# Fitting a two-helix minibinder to phosphopantetheine adenylyltransferase

A protein surface that mixes nonpolar side chains with charges of both signs poses an awkward problem: a binder has to cover the greasy parts closely without stranding a charge away from water. This site on phosphopantetheine adenylyltransferase from Pelagibacter ubique was such a surface, built mainly from a helix and neighbouring loops.

Target sequence: MKKVAVYPGTFDPITFGHIDVINKALKLFDKVIIAASDGANKNYLFNSLERVQLIKKALFVDLKFDKKKIEVISFTSLTTDLCKKYKSNIILRGLRAVSDFEYEFQLAGMNRKLNNNIETIFLMSDVENQIISSRFVKEIVRLKGDIKKFTTKSTIKSLKEKYE

Starting minibinder, 66 residues: DDFEDEYFKQSVIAYLFFIKMLIENIKSLIKKGGKKKNIIELIILLLTVIIGMLKYIKKFIKKKSQ

All structures and binding outcomes here came from computation, and none was measured. Each trial was made on the running best, which was replaced only when a variant ranked better. Residues numbered up to 66 below are the binder's, and those with higher numbers are the target's.

## Trial 1: F18I

Phe18, on the binder's first helix, lay against the target's Ile131, Phe136 and Phe150. Its substitution by isoleucine ranked worse. Ile18 kept the first two partners but missed Phe150, and Ala14 lost touch with Val127. The shorter, branched side chain probably could not span this hydrophobic patch as the ring had.

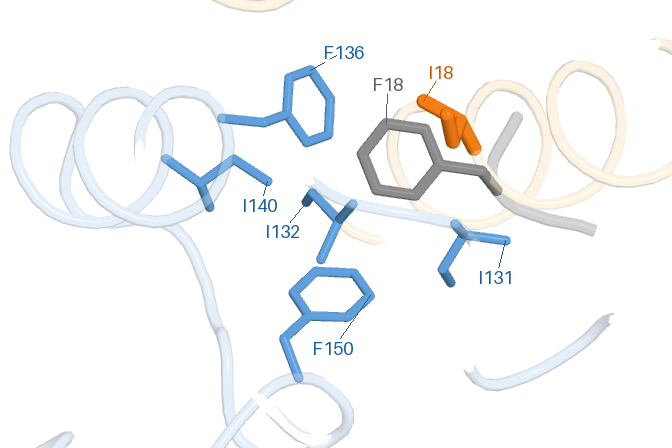
F18I near target Ile131, Phe136 and Phe150, with the old side chain gray, the new one orange and target residues blue. Only one of the repeated predictions is pictured each time, with dashes for its possible hydrogen bonds; some don't hold up in repeat predictions, and the text doesn't count them.

## Trial 2: Y15F and F17L

Tyr15, which touched target Ile131, lost its hydroxyl, while Phe17, which touched Glu128, became leucine. The pair was predicted to be beneficial and was carried forward. Both old contacts survived, and Phe15 added Val98 while Leu17 added Val127. Better coverage of nonpolar surface was the likely reason, though neither substitution was tested alone.

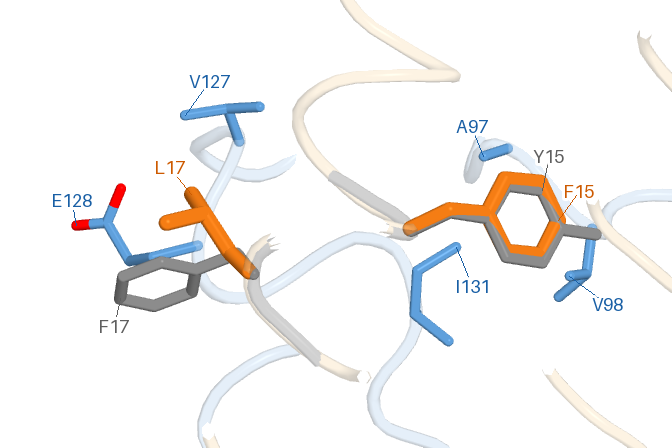
Y15F and F17L with target Val98, Val127, Glu128 and Ile131.

## Trial 3: I13S, L22R and L42V

Three aliphatic residues changed together: Ile13, Leu22 and Leu42, which rested on the target's Val127, Ile140 and Leu143, respectively. The variant ranked far worse and could not be placed reliably on the target. Putting a charge against Ile140 while shortening two other hydrophobic side chains plausibly cost too much packing.

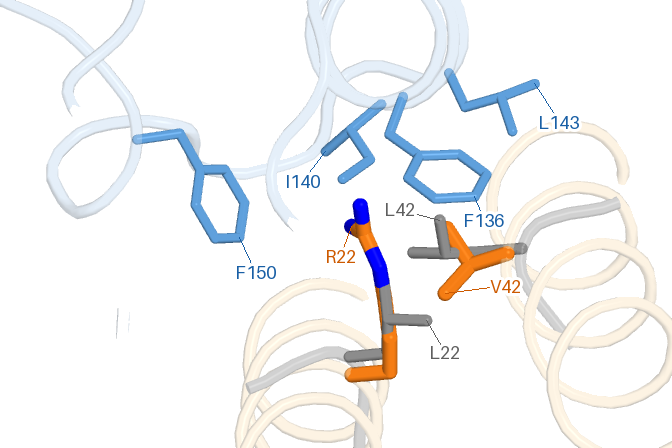
L22R and L42V overlaid on the earlier design's pose, near target Phe136, Ile140 and Leu143.

## Trial 4: L42M

On the second helix, Leu42 and its contact with target Leu143 were probed with methionine. The result was superior by the score and became the running best. Met42 held on to Leu143 and also reached Ile140, suggesting that a longer, flexible chain fitted the space between them.

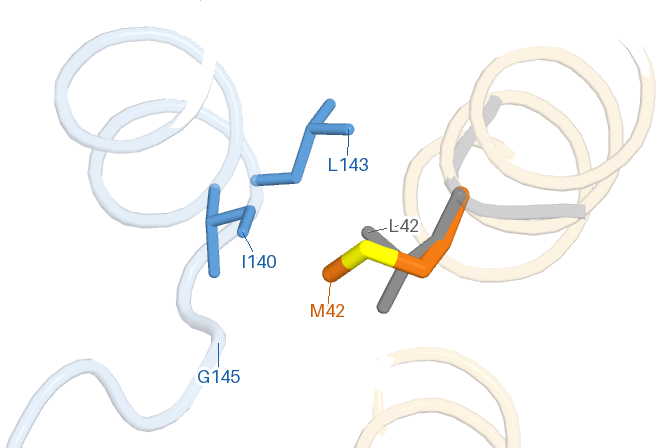
L42M beside target Ile140, Leu143 and Gly145.

## Trial 5: L17W, N38V and M42I

Before these substitutions, Leu17 lay on target Val127 and Glu128, Asn38 on Leu143, and Met42 across Ile140 and Leu143. The combination was predicted to be strongly deleterious. The binder shifted, with Trp17 meeting Glu128, Ile131, Ile132 and Phe150. Val38 kept Leu143, but Ile42 lost Ile140, and Ala14 and Leu29 both came off the target. The bulky indole may have gained its contacts by levering the helix out of position.

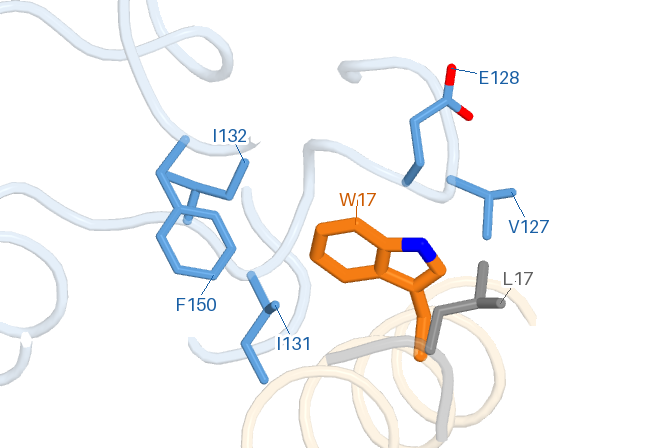
L17W among target Val127, Glu128, Ile131, Ile132 and Phe150.

## Trial 6: M21Y

Tyrosine replaced Met21, which leaned on the target's Lys149 and Phe150. This ranked worse. Tyr21 retained only Phe150, although Phe18 picked up Ile140. Losing Lys149 may have accounted for the decline, with the rigid ring adapting less readily than methionine in this setting.

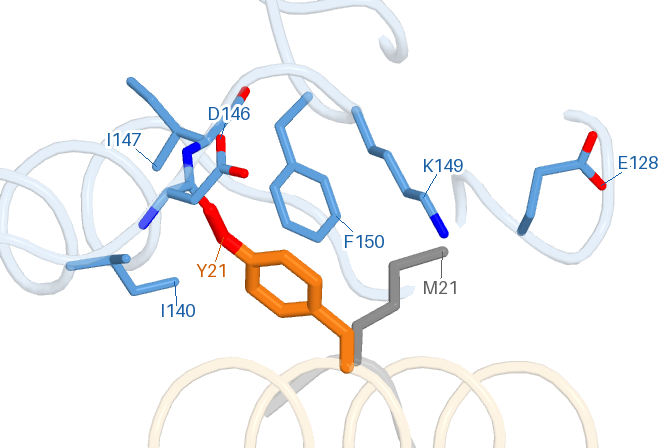
M21Y near target Asp146, Lys149 and Phe150.

## Trial 7: A14F

Ala14, whose methyl group sat against target Val127 and Ile131, was enlarged to phenylalanine. By the score this was far inferior, and no dependable binding mode emerged. The helix probably passed too close to the target here to admit a ring, however hydrophobic the surroundings.

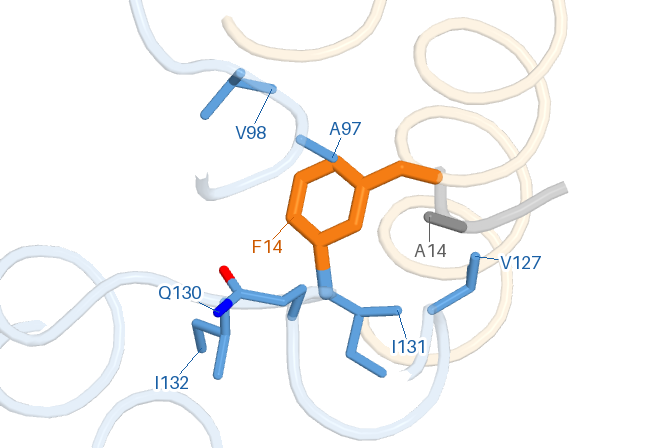
A14F with target Ala97, Val127, Gln130 and Ile131.

## Trial 8: A14G, F18L and M21Y

This trial altered Ala14, on target Val127 and Ile131; Phe18, by now on Ile131, Ile132, Phe136 and Phe150; and Met21, on Lys149 and Phe150. The set ranked worse. Gly14 only grazed its partners, and Leu18 lost Ile132 and Phe150. Tyr21 this time kept both neighbours and hydrogen-bonded to the Asp146 backbone, which apparently did not repay the packing lost elsewhere.

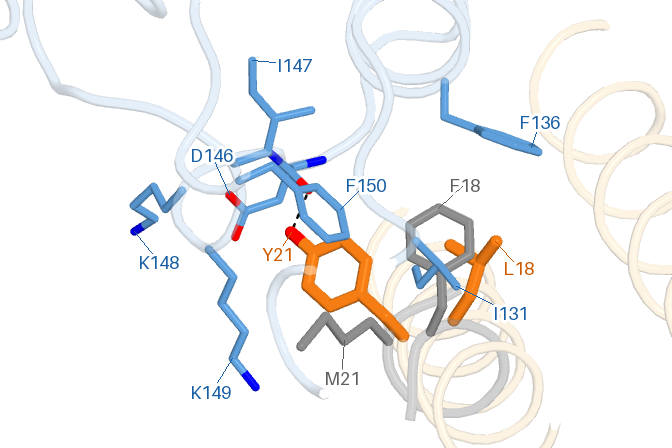
F18L and M21Y with target Ile131, Phe136, Asp146, Lys149 and Phe150.

## Trial 9: S11G, M21E and G52M

Ser11 touched target Ala97, Met21 touched Lys149 and Phe150, and Gly52 had no consistent partner. Changing all three ranked better, and the substitutions were kept. Glu21 preserved methionine's contacts while forming a salt bridge to Lys149, and Met52 reached Phe136. Gly11 scarcely met Ala97, but the binder's Tyr56 now settled against it. Either the charge pair or the added nonpolar contacts could have driven the gain.

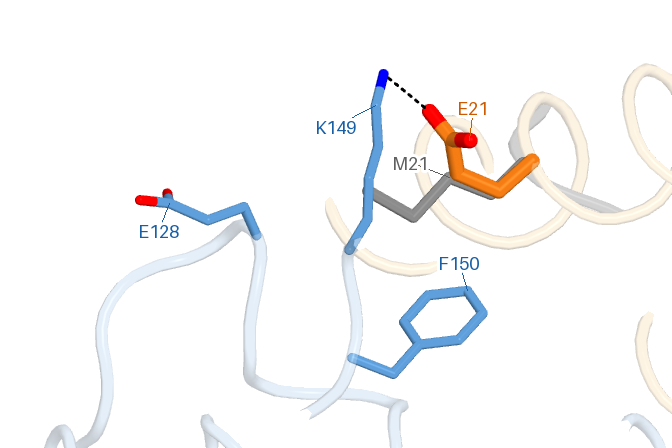
M21E with target Glu128, Lys149 and Phe150.

## Trial 10: L45K and Y56N

Lysine replaced Leu45, which lay on target Phe136 and Glu139, and asparagine replaced Tyr56, on Ala97. The prediction was strongly deleterious, with no trustworthy arrangement of the complex. Lysine might in principle have paired with Glu139, but a charge beside Phe136 and the loss of the tyrosine ring probably outweighed any such benefit.

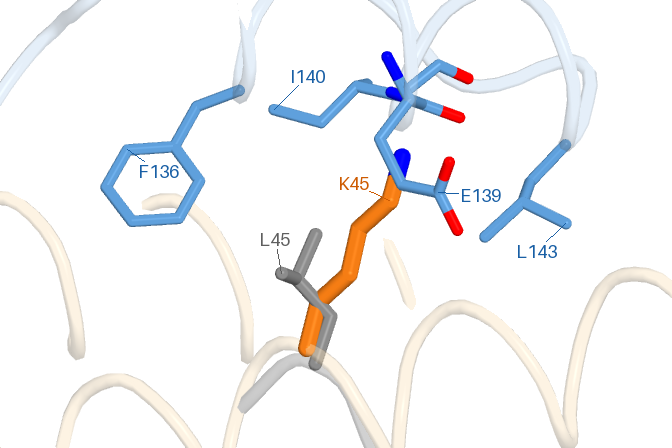
L45K superimposed on the earlier design's pose, with target Phe136, Glu139, Ile140 and Leu143.

## Trial 11: E6S

Glu6, early in the first helix and without a lasting target contact, became serine. This was predicted to be neutral and was not adopted. Ser6 likewise stayed clear of the target, as expected of an exposed position. Leu45 lost its contact with Glu139 at no evident cost.

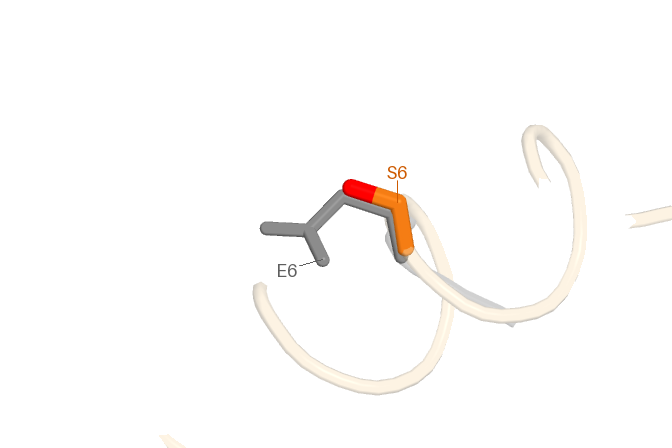
E6S, with no target residue near enough to be drawn.

## Trial 12: Y7L and K63R

Tyr7, resting on target Met124, became leucine, and Lys63, off the interface, became arginine. The variant ranked about level, so the running best stood. Leu7 touched Ala97 instead of Met124, and Tyr56 gained Val98, which looked like an even exchange of peripheral contacts.

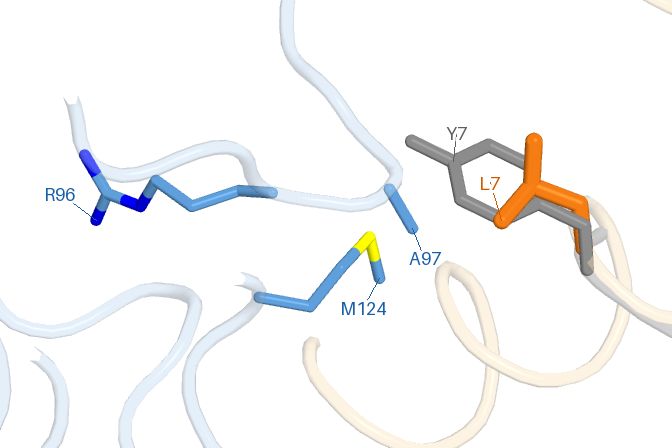
Y7L near target Arg96, Ala97 and Met124.

## Trial 13: N25H and E41Y

Asn25 lay against target Gly145 and Asp146, hydrogen-bonding to the latter's backbone. Glu41 touched Leu143 and formed a salt bridge with Arg142, despite sitting near the like-charged Glu139. Replacing both ranked far worse and left the binder's placement uncertain. Two specific polar interactions had been put at risk by larger rings, and either could have been decisive.

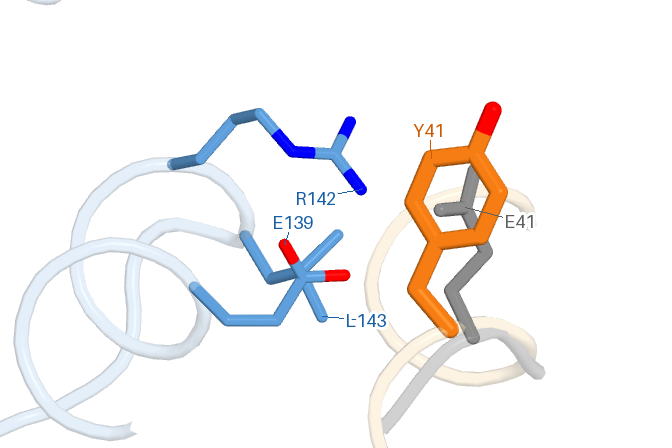
E41Y laid over the earlier design's pose, beside target Glu139, Arg142 and Leu143.

## Trial 14: A14L, L29F and Y56R

These substitutions affected Ala14, on target Val127 and Ile131; Leu29, on Lys144; and Tyr56, on Ala97. The design was far inferior by the score, and no convincing complex was modelled. Crowding at position 14 would agree with the A14F result, although the other two changes may have contributed.

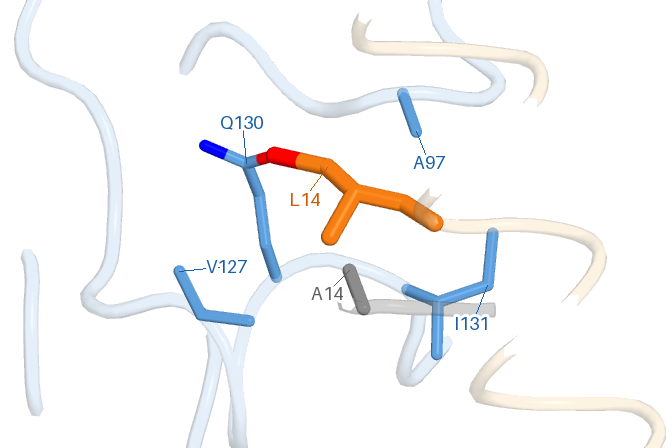
A14L with target Ala97, Val127, Gln130 and Ile131.

## Trial 15: Y7F, E21Y and T48R

Tyr7 contacted target Met124, Glu21 paired with Lys149 and touched Phe150, and Thr48 had no regular partner. Together the substitutions were predicted to be neutral, and none was retained. Phe7 stayed on Met124. Tyr21 kept both neighbours but traded the salt bridge for a hydrogen bond to the Asp146 backbone. Arg48 paired with Glu139 yet approached the like-charged Arg135, while Glu41 was no longer close to Glu139. Gains and losses may simply have cancelled.

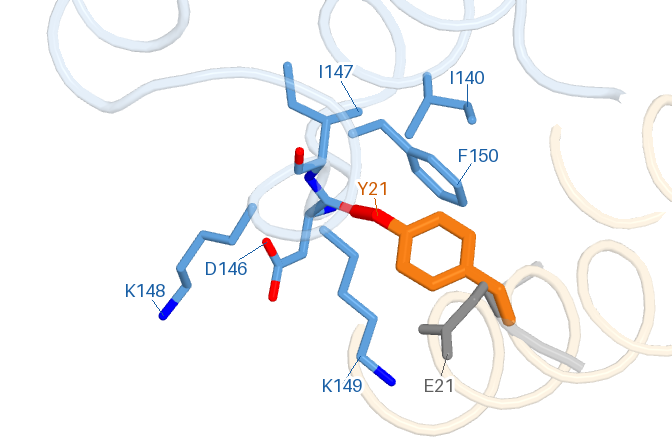
E21Y near target Asp146, Lys149 and Phe150.

## Trial 16: D1S, T48E and K55E

Asp1 at the binder's amino terminus and Thr48 and Lys55 on its second helix all lacked persistent target contacts. Their substitution ranked better and gave a new running best. Glu48 formed a salt bridge with target Arg135, whereas Ser1 and Glu55 stayed off the interface. Glu139 ceased to be a close neighbour of Glu41 or Leu45. The new ion pair was the simplest explanation, but it was not isolated from the other changes.

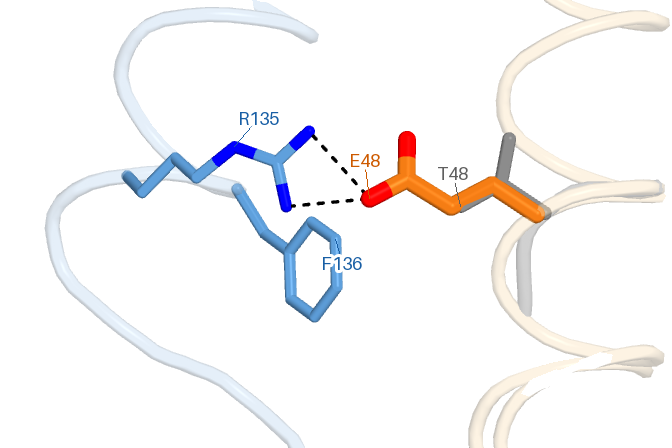
T48E beside target Arg135 and Phe136.

## Trial 17: I13W

Ile13, in contact with target Val127, became tryptophan. The ranking was essentially unchanged, and isoleucine stayed. Trp13 touched only the same valine, so its extra bulk presumably pointed into solvent.

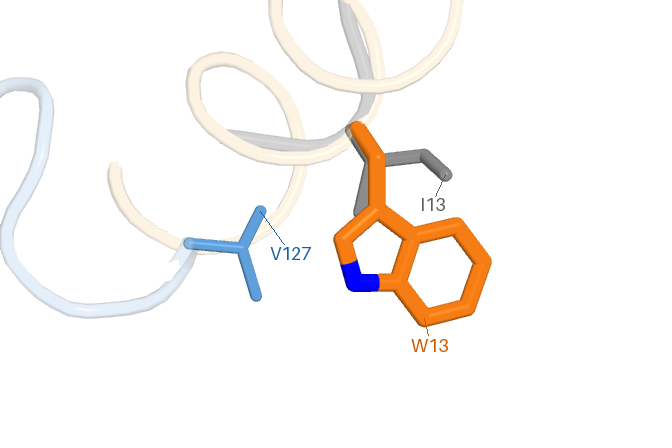
I13W next to target Val127.

## Trial 18: G11S, F18D and E48I

Gly11 brushed target Ala97, Phe18 sat among Ile131, Ile132, Phe136 and Phe150, and Glu48 paired with Arg135. Substituting all three was predicted to be highly deleterious, and the binder found no well-defined position. A carboxylate in the hydrophobic patch was the chief suspect, perhaps compounded by removal of the salt bridge. Serine at position 11 had been accommodated earlier.

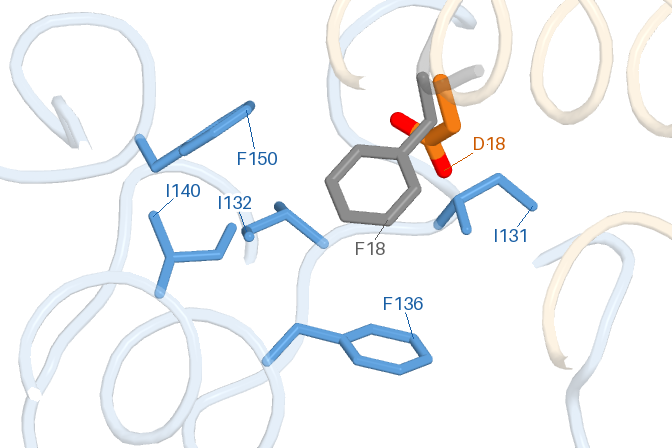
F18D placed on the earlier design's pose, among target Ile131, Ile132, Phe136 and Phe150.

## Trial 19: A14E, L17I and Y56T

Going into this trial, Ala14 touched target Val127 and Ile131, Leu17 touched Val127 and Glu128, and Tyr56 touched Ala97. The variant ranked far worse. Glu14 made wider contact, including hydrogen bonds to the backbone of Glu128 and Asn129, but brought its charge close to that of Glu128. Ile17 and Thr56 lost steady contact with the target, and Phe18 exchanged Ile132 for Ile140. Repulsion and lost packing probably outweighed the new bonds.

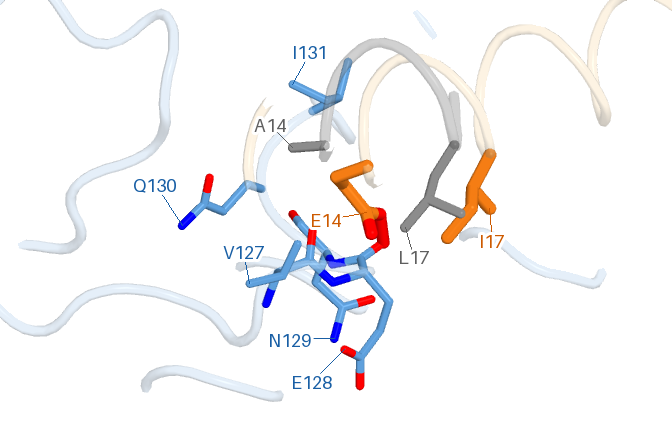
A14E and L17I with target Val127, Glu128, Asn129, Gln130 and Ile131.

## The final design and what the target wants

The overall best came from trial 16 and carried D1S, S11G, Y15F, F17L, M21E, L42M, T48E, G52M and K55E. It ranked far better than the start, and its interface was predicted with confidence.

Final sequence: SDFEDEYFKQGVIAFLLFIKELIENIKSLIKKGGKKKNIIEMIILLLEVIIMMLEYIKKFIKKKSQ

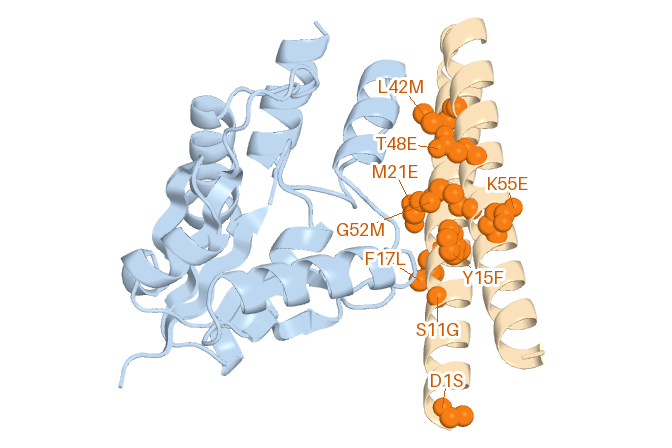
The whole final complex, with the target pale blue, the binder pale orange and side chains that differ from the start as orange spheres.

The predictions favored a hydrophobic core shared by both helices. On the first, Phe18 spanned the target's Ile131, Ile132, Phe136 and Phe150, while a small Ala14, Phe15 and Leu17 covered the surface around Val98, Val127 and Ile131, and Leu22 met Ile140. On the second, a flexible Met42 bridged Ile140 and Leu143, and Leu45, Val49 and Met52 gathered around Phe136.

Around that core, the favored design matched the target's positive charges with glutamates: Glu21 to Lys149, Glu41 to Arg142 and Glu48 to Arg135. Asn25 and Lys32 hydrogen-bonded to the target backbone at Asp146 and Lys144. Binder positions 6, 7, 13 and 63 appeared tolerant of the substitutions tried in the neutral trials.

The clearest things to avoid, each seen in a single substitution, were a large ring at position 14 and a shorter, branched side chain at 18. Tyrosine at 21 offered no predicted advantage. Combined substitutions argued more tentatively against charges at 14, 18, 22 and 45, tryptophan at 17, β-branched residues at 42, and giving up Asn25, Glu41 or Tyr56.